# A nanobody against a DUF3471 protein

The target was a DUF3471 domain-containing protein from Brevibacillus choshinensis, possibly just one domain of it. Its site was a patch of aromatic and aliphatic side chains on strands and loops, with an asparagine and exposed backbone available for hydrogen bonds.

Target sequence: MSVTGVYEHQCYGTITISYIDGQLSMRYNGLVFVLKPMADSRFLATLDESYTLQFPISFQTNHEGMIVSLSAPFEPGEGAKPLVFTRKEMNSLPKWSDGHDG

Starting nanobody: EVQLVESGGGLVQAGGSLRLSCVASGIVSNFDFAAWYRQPPGNERDWVATIMYSLTQYADSVKGRFTVSRDNAKNTLYLQMNSLEPEDTATYYCWDFQRKIWGQGTLVTVSS

Modelled complex:
């Protein structure tokens, strides 16, 4: 199952997972992280420019095995839950226009 | 213009503590994605600590002694330095990952 796509959080914005020059990468708030596999379903995100920030991310599947979200440890404090970014369908924008194809 | 201004440097005895501040002037820009670096006299600029939201990471040489934090209400990044050693002597710089700008630096001298 491919992990690429757009993942959104209401308060923390948008993470985009894609390949850049053959390397699985994460774009977030103008930053680019290289993603490398860890054990099983986790990936180590490493800040591409400086390698001065690394953290694991994980992807979640539903009971059908489809990837539906990713978790990031941006708020690790005591009692804090991982931030969950929900996967967005690329063509899921609502059809609003009443344009009649005549 | 947007500028980062470090302050809080000075002379301190080994074993002492010091808190550095980095204030962003101009546009309100939370220090959600920022770092501290230091340049010892006659040496290259070395990474010290990074903060991204509440996630922090530290160079091995400062782990357990230094703490990076931020105060969004004051648009200020802090570096709390405890158990200072003479090897911590350096000019300390803050870095804003989103704006890609450096501060002007604040000198810390740790005497033995």
């Amino acid at each position: 199952m491919s992990v690429t796509g757009v993942y959104e959080h209401q308060c923390y914005g948008t993470i985009t997972i894609s390949y850049i020059d053959g390397q699985l990468s994460m774009r977030y708030n103008g930053l680019v992280f290289v993603l490398k596999p860890m054990a099983d379903s986790r990936f180590l995100a490493t800040l591409d420019e400086s390698y001065t920030l690394q953290f694991p991310i994980s992807f979640q599947t539903n009971h059908e095995g489809m990837i539906v979200s990713l978790s990031a440890p941006f708020e690790p404090g005591e009692g804090a839950k991982p931030l969950v970014f929900t996967r967005k369908e690329m063509n899921s924008l609502p059809k609003w226009s009443d344009g009649h194809d005549g | 213009e947007v500028q980062l201004v470090e302050s809080g440097g000075g002379l301190v005895q080994a074993g002492g503590s010091l808190r550095l501040s980095c204030v962003a002037s101009g546009i309100v820009s939370n220090f959600d994605f920022a770092a501290w670096y230091r340049q010892p006299p006659g040496n290259e600029r070395d990474w010290v600590a990074t903060i991204m939201y509440s996630l922090t990471q530290y160079a091995d040489s400062v782990k357990g002694r230094f703490t990076v934090s931020r105060d969004n209400a004051k648009n200020t990044l802090y570096l709390q330095m405890n158990s200072l050693e003479p090897e911590d002597t350096a000019t300390y710089y803050c870095w804003d990952f989103q704006r890609k700008i450096w501060g002007q630096g604040t000198l810390v001298t740790v005497s033995s």

All structures and outcomes here were predicted by a model, and none was measured. Residues are numbered sequentially along each chain, without an antibody numbering scheme.

Initially, the binder's CDR2 loop lay across target Tyr28, Phe33, Leu53, Phe55 and Phe74, supported by CDR1, CDR3 and the framework. Each variant was made from, and compared with, the best design so far, called the incumbent.

## CDR2 and the aromatic patch

The first variant had glycine in place of Ser54 in CDR2, and predicted affinity increased. Serine had packed against target Glu75 and Pro76 while making a backbone-to-backbone hydrogen bond with target Phe74. Glycine gave up the packing but kept the bond, and its flexibility may have let the loop hold that geometry with less strain. This variant became the incumbent.

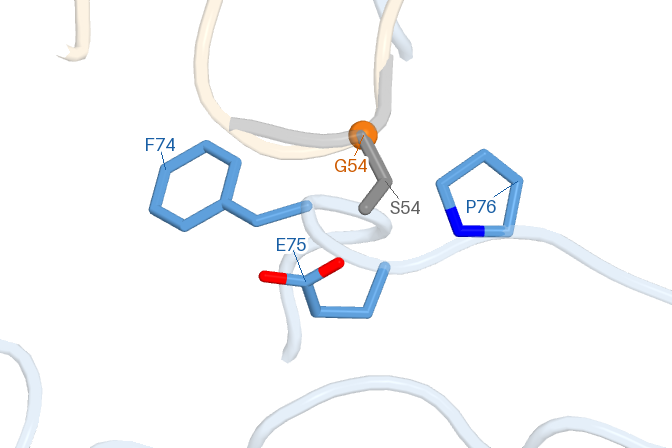
Glycine in place of binder Ser54 is shown beside target Phe74, Glu75 and Pro76, with the old residue gray, the new one orange and the target blue. Here and below, any dashes link polar atoms that lie close in one sampled model; the text follows the consensus of the predictions, so the two can differ.

Next came alanine in place of Ser29 and methionine in place of Ala34, both in CDR1, with phenylalanine in place of Met52 in CDR2. Predicted binding was about the same, so the incumbent stayed. Neither CDR1 position steadily touched the target before or after. Phe52 kept methionine's contacts with target Tyr28, Phe33, Leu53, Phe55 and Phe74 and reached target Leu31, which the binder's own Phe33 stopped touching.

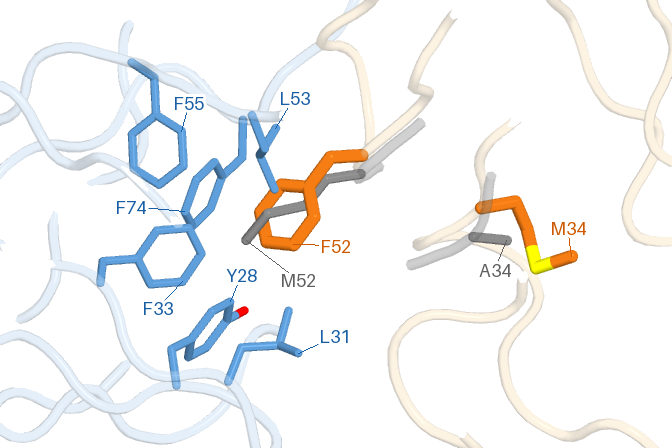
Phenylalanine in place of Met52 and methionine in place of Ala34 appear with target Tyr28, Leu31, Phe33 and Phe55.

With isoleucine in place of Thr50, isoleucine in place of Tyr53 and proline in place of Gly54, all in CDR2, the nanobody was far less likely to bind, by the model. Thr50 had rested on target Leu53, while Tyr53 had packed against target Tyr12, Tyr28 and Phe74 and hydrogen-bonded to Tyr28 and Asn29. No reliable pose emerged. Isoleucine cannot make those side-chain bonds, and proline might have disturbed the backbone bond at position 54, but their effects could not be separated.

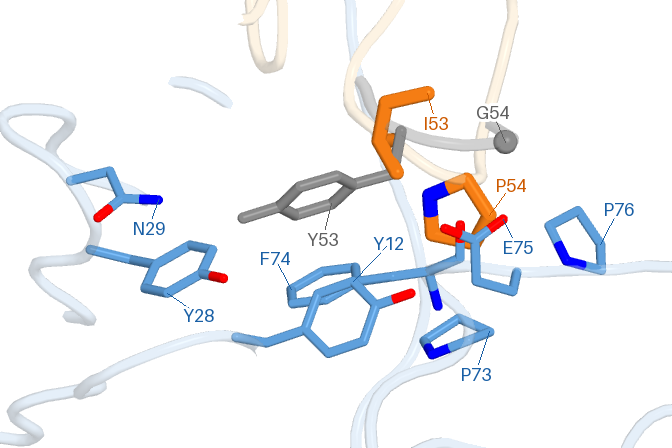
Isoleucine in place of Tyr53 and proline in place of Gly54 are laid onto the earlier pose near target Tyr12, Tyr28, Asn29 and Phe74.

Another variant combined threonine in place of Phe33 in CDR1, lysine in place of Gly54 and isoleucine in place of Lys100 in CDR3. Predicted affinity decreased sharply. Binder Phe33 had covered target Tyr28, Asn29 and Leu31, whereas threonine reached only Leu31. Lys54 kept the backbone bond and gained packing and a salt bridge with target Glu75, and position 100 lost a glancing contact with target Glu49. The salt bridge apparently could not offset the costs, which may have included lost aromatic packing.

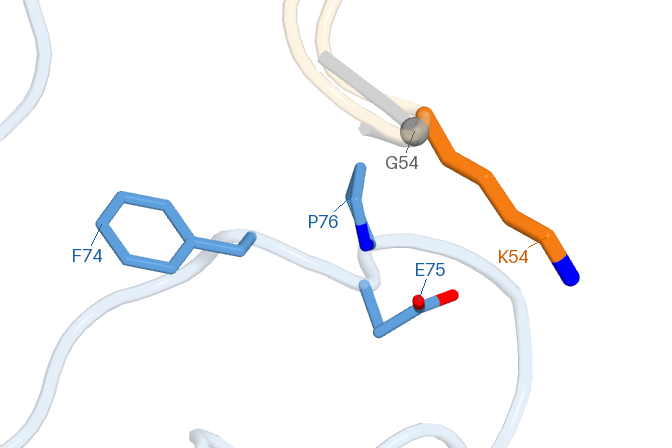
Lysine in place of Gly54 is shown with target Phe74, Glu75 and Pro76.

Phenylalanine in place of Met52, tried alone, left predicted affinity essentially unchanged. Again the ring added target Leu31 to methionine's contacts while binder Phe33 lost it, suggesting an even trade. Either large hydrophobic side chain seemed to suit the patch, and the incumbent remained.

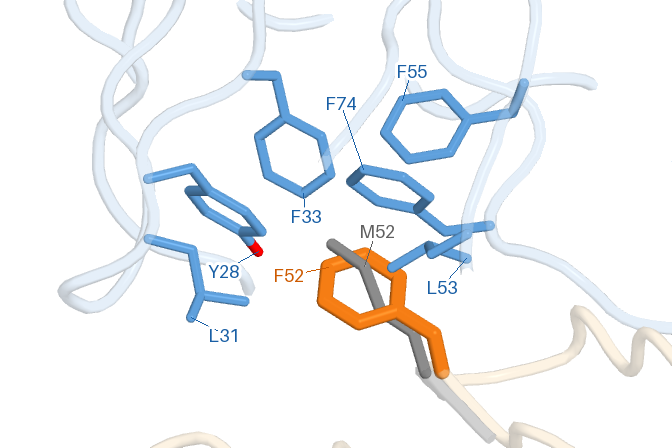
Phenylalanine in place of Met52 sits among target Tyr28, Leu31, Phe33, Leu53, Phe55 and Phe74.

The variant with leucine in place of Tyr53 was expected to be a weaker binder. Leucine still lay against target Tyr28 and Phe74, but lost the contact with Tyr12 and the hydrogen bonds to Tyr28 and Asn29. Its shorter reach and missing hydroxyl plausibly explained the cost in this background.

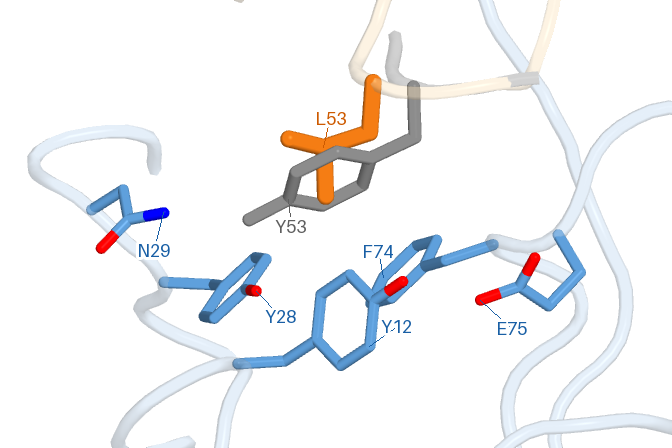
Leucine in place of Tyr53 appears beside target Tyr12, Tyr28, Asn29 and Phe74.

Phenylalanine in place of Gln57, at the end of CDR2, made predicted binding much weaker. Glutamine had touched target Leu53 and hydrogen-bonded to the backbone of target Gln54. The variant could not be placed with confidence. A phenyl ring cannot supply that bond, so the polar link probably mattered, although added bulk may also have interfered.

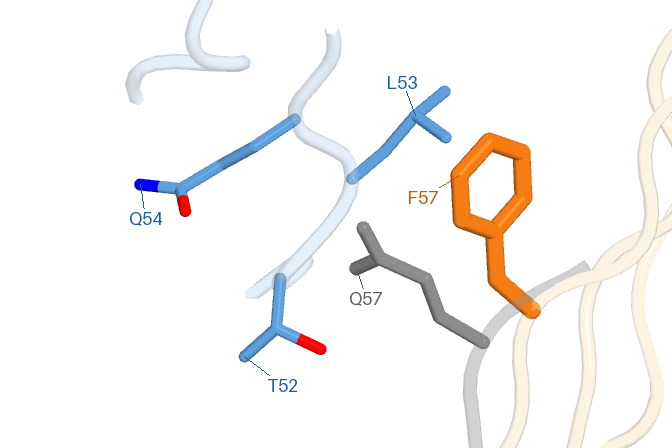
Phenylalanine in place of Gln57 is shown near target Thr52, Leu53 and Gln54.

## CDR2 and its neighbors around target Asn29 and Leu31

Phenylalanine in place of Met52 and leucine in place of Tyr53 were then combined with leucine in place of Phe97 in CDR3. Predicted binding was stronger, and these edits joined Gly54 in the incumbent. Phe52 again took over target Leu31 from binder Phe33. Binder Leu53 lacked tyrosine's hydrogen bonds, but this time reached target Tyr12 as well as Tyr28 and Phe74. Leu97 kept target Leu31 and lost Leu47.

Separately, the CDR2 edits had been neutral and unfavorable. A smaller residue at 97 may have let them settle differently, but Leu97 was never tried alone and the contacts did not clearly explain the gain. The credit belonged to the combination.

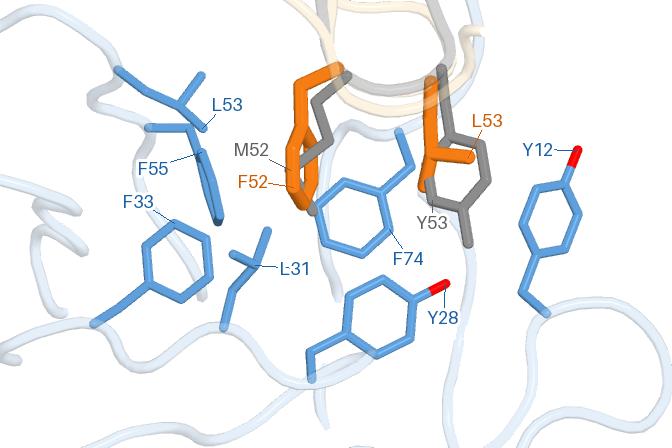
Phenylalanine in place of Met52 and leucine in place of Tyr53 appear with target Tyr12, Tyr28, Leu31, Phe55 and Phe74.

With tyrosine in place of Phe33, tyrosine in place of Phe52 and lysine in place of Leu53, predicted affinity decreased greatly. Tyr33 gained a hydrogen bond to target Asn29 but lost Tyr28, while Tyr52 kept phenylalanine's partners. Lys53 held target Tyr28 but lost Tyr12 and Phe74, and binder Leu97 came away from target Leu31. Lost packing and the cost of moving polar groups out of water were likely contributors.

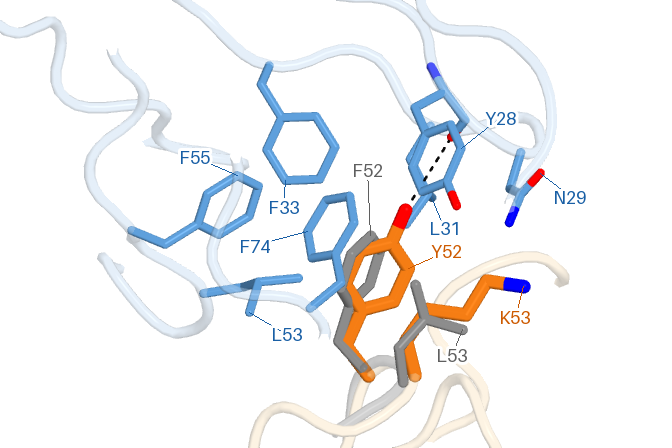
Tyrosine in place of Phe52 and lysine in place of Leu53 are shown with target Tyr28, Asn29, Leu31 and Phe74.

A variant carrying serine in place of Thr50, valine in place of Phe52 and tyrosine in place of CDR3's Gln98 was expected to be a much weaker binder. In the incumbent, Thr50 had packed against target Leu53 and bonded to the backbone of target Thr52, and Gln98 had bonded to that of Asn29. No dependable pose showed what survived, though valine may have been too small to fill the ring's space.

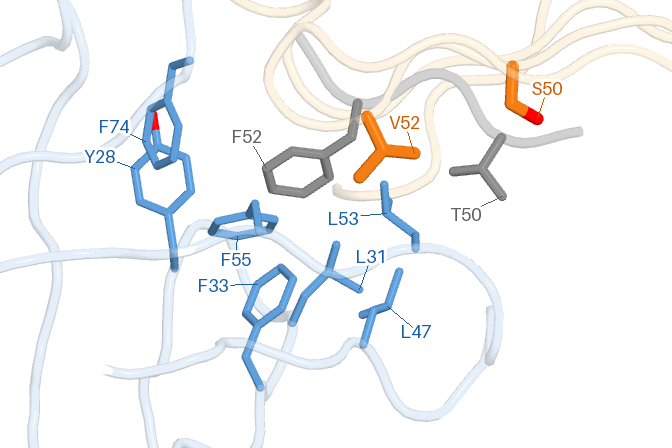
Valine in place of Phe52 and serine in place of Thr50 appear near target Phe33, Leu47, Leu53 and Phe55.

## The loop around target Phe74

Isoleucine in place of Gly54, methionine in place of Leu97 and valine in place of Lys100 made the nanobody far less likely to bind, by the model. Gly54 had bonded to target Phe74, Leu97 had rested on target Leu31, and Lys100 had only grazed that leucine. The new arrangement was uncertain. Isoleucine branches close to the backbone and could have strained the loop, but the CDR3 edits might also have contributed.

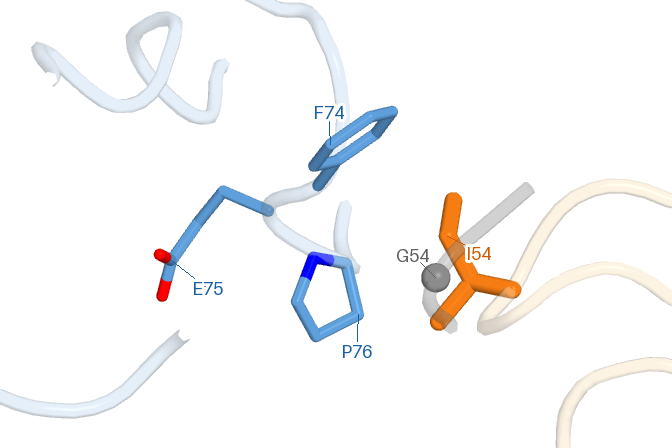
Isoleucine in place of Gly54 is drawn beside target Phe74, Glu75 and Pro76.

The next variant had methionine in place of Ala34, isoleucine in place of CDR2's Leu55 and arginine in place of Gln98. Predicted affinity increased, and all three edits entered the incumbent. Position 55 kept target Phe55 and exchanged Pro73 for Phe74. Arg98 preserved the hydrogen bond to target Asn29's backbone and added packing against that residue, while Met34, like alanine, made no lasting contact. Isoleucine's shape may have fitted the aromatic rings better, and arginine's length may have helped, but neither was tested alone.

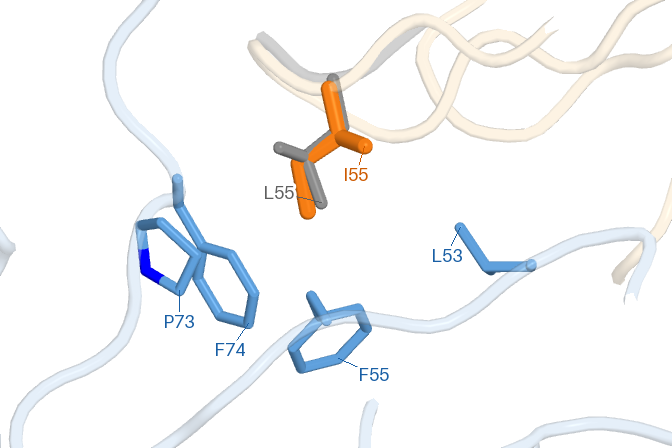
Isoleucine in place of Leu55 appears with target Leu53, Phe55, Pro73 and Phe74.

## The hydrophobic center and its rim

With asparagine in place of Phe52, leucine in place of Ile55 and lysine in place of Gln57, predicted binding was far weaker. The model found no convincing pose. Leucine had been tolerated at 55 earlier, so suspicion fell on putting a small amide in the hydrophobic center and replacing the glutamine that had bonded to target Gln54.

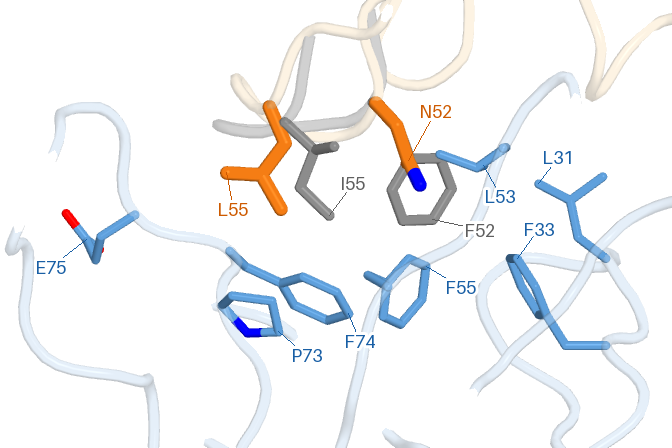
Asparagine in place of Phe52 and leucine in place of Ile55 are laid onto the earlier pose beside target Phe33, Phe55, Pro73 and Phe74.

Arginine in place of Phe52, on its own, decreased predicted affinity steeply. Phenylalanine had nestled among the target's aromatic rings and leucines, whereas the arginine variant had no trustworthy placement. That patch offered no acidic partner, so burying a positive charge there was probably costly.

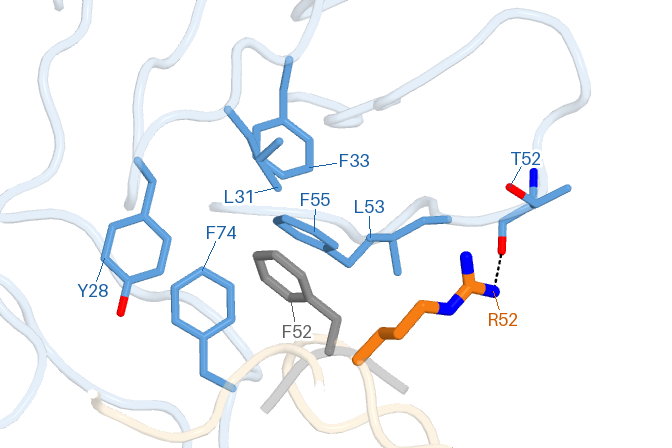
Arginine in place of Phe52 is shown with target Tyr28, Leu31, Phe33, Leu53, Phe55 and Phe74.

Histidine in place of Phe52, tryptophan in place of Gly54 and glycine in place of Arg98 gave a variant expected to be a far weaker binder. Its contacts could not be assigned reliably. Histidine may have been too polar for the center, tryptophan may have crowded the backbone bond to target Phe74, and glycine had no side chain to lay against target Asn29.

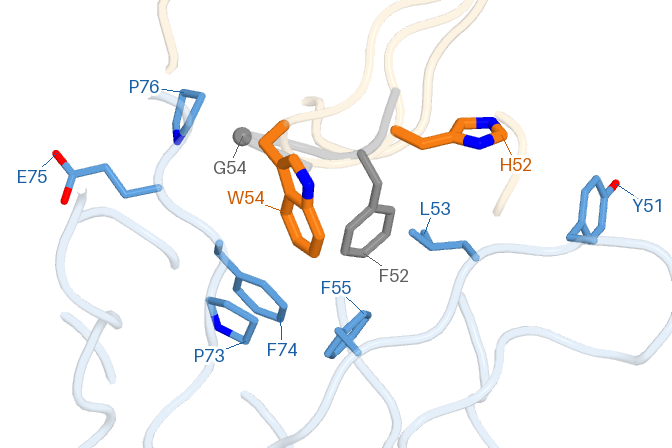
Histidine in place of Phe52 and tryptophan in place of Gly54 appear near target Phe55, Phe74, Glu75 and Pro76.

Given leucine in place of Phe33, isoleucine in place of Phe52 and methionine in place of Leu97, the nanobody was much less likely to bind, by the model. The old residues had covered the central patch along with target Asn29 and Leu31, and no credible pose replaced theirs. Every replacement was nonpolar, which suggested that size and shape mattered as well as hydrophobicity.

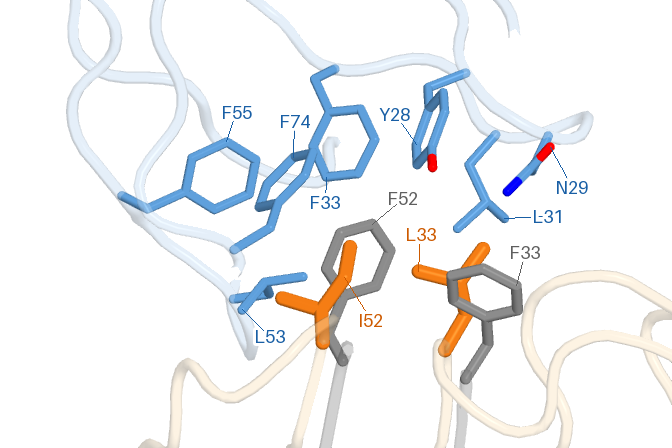
Isoleucine in place of Phe52 and leucine in place of Phe33 are drawn with target Tyr28, Asn29, Leu31 and Phe55.

Tyrosine in place of Phe52, valine in place of Leu53 and glutamate in place of Ile55 made predicted binding much weaker. With the pose unresolved, any explanation was tentative. The edits added a hydroxyl at the center, shortened the side chain that had reached target Tyr12, and put a charge where isoleucine had met target Phe55 and Phe74.

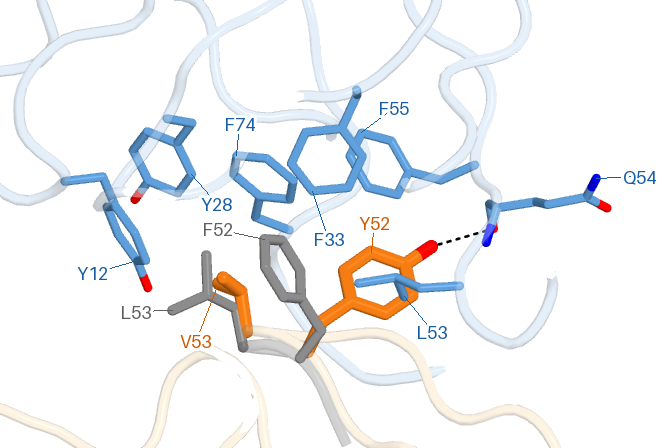
Tyrosine in place of Phe52 and valine in place of Leu53 appear beside target Tyr12, Tyr28, Phe55 and Phe74.

## The whole interface

The best design carried Met34, Phe52, Leu53, Gly54, Ile55, Leu97 and Arg98. It had a confidently modelled interface and was expected to be a far stronger binder than the starting nanobody.

Final nanobody: EVQLVESGGGLVQAGGSLRLSCVASGIVSNFDFMAWYRQPPGNERDWVATIFLGITQYADSVKGRFTVSRDNAKNTLYLQMNSLEPEDTATYYCWDLRRKIWGQGTLVTVSS

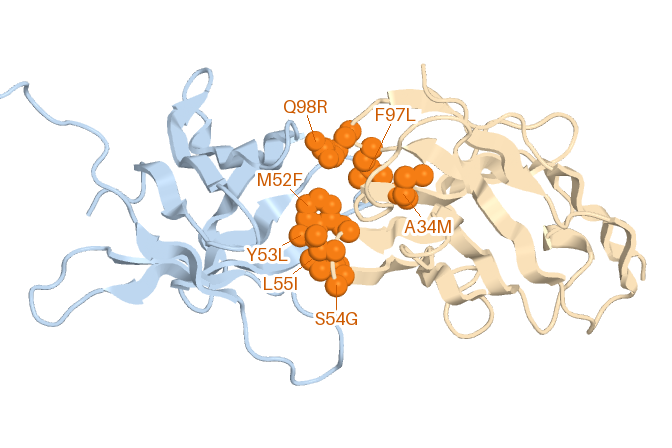
The final complex is shown with the target pale blue, the binder pale orange and side chains that differ from the start as orange spheres.

The predictions favored a hydrophobic CDR2 core. Binder position 52 suited a large nonpolar residue, phenylalanine or methionine, and 55 suited an aliphatic one against target Phe55 and Phe74. Position 53 did best when it spanned target Tyr12, Tyr28 and Phe74, as tyrosine did initially and leucine did alongside Phe52 and Leu97. Glycine was preferred at 54, next to the target's backbone.

Around that core, the favored design hydrogen-bonded to the target's backbone through binder Thr50, Gln57 and Arg98. It also kept binder Phe33 against target Tyr28 and Asn29, framework Trp47 against target Thr52, and Leu97 against target Leu31. The predictions most directly disfavored arginine at 52 and phenylalanine at 57. With less certainty, because the edits came in groups, they also argued against small or polar residues at 52, charges at 53 or 55, bulk or rigidity at 54, and losing the ring at 33.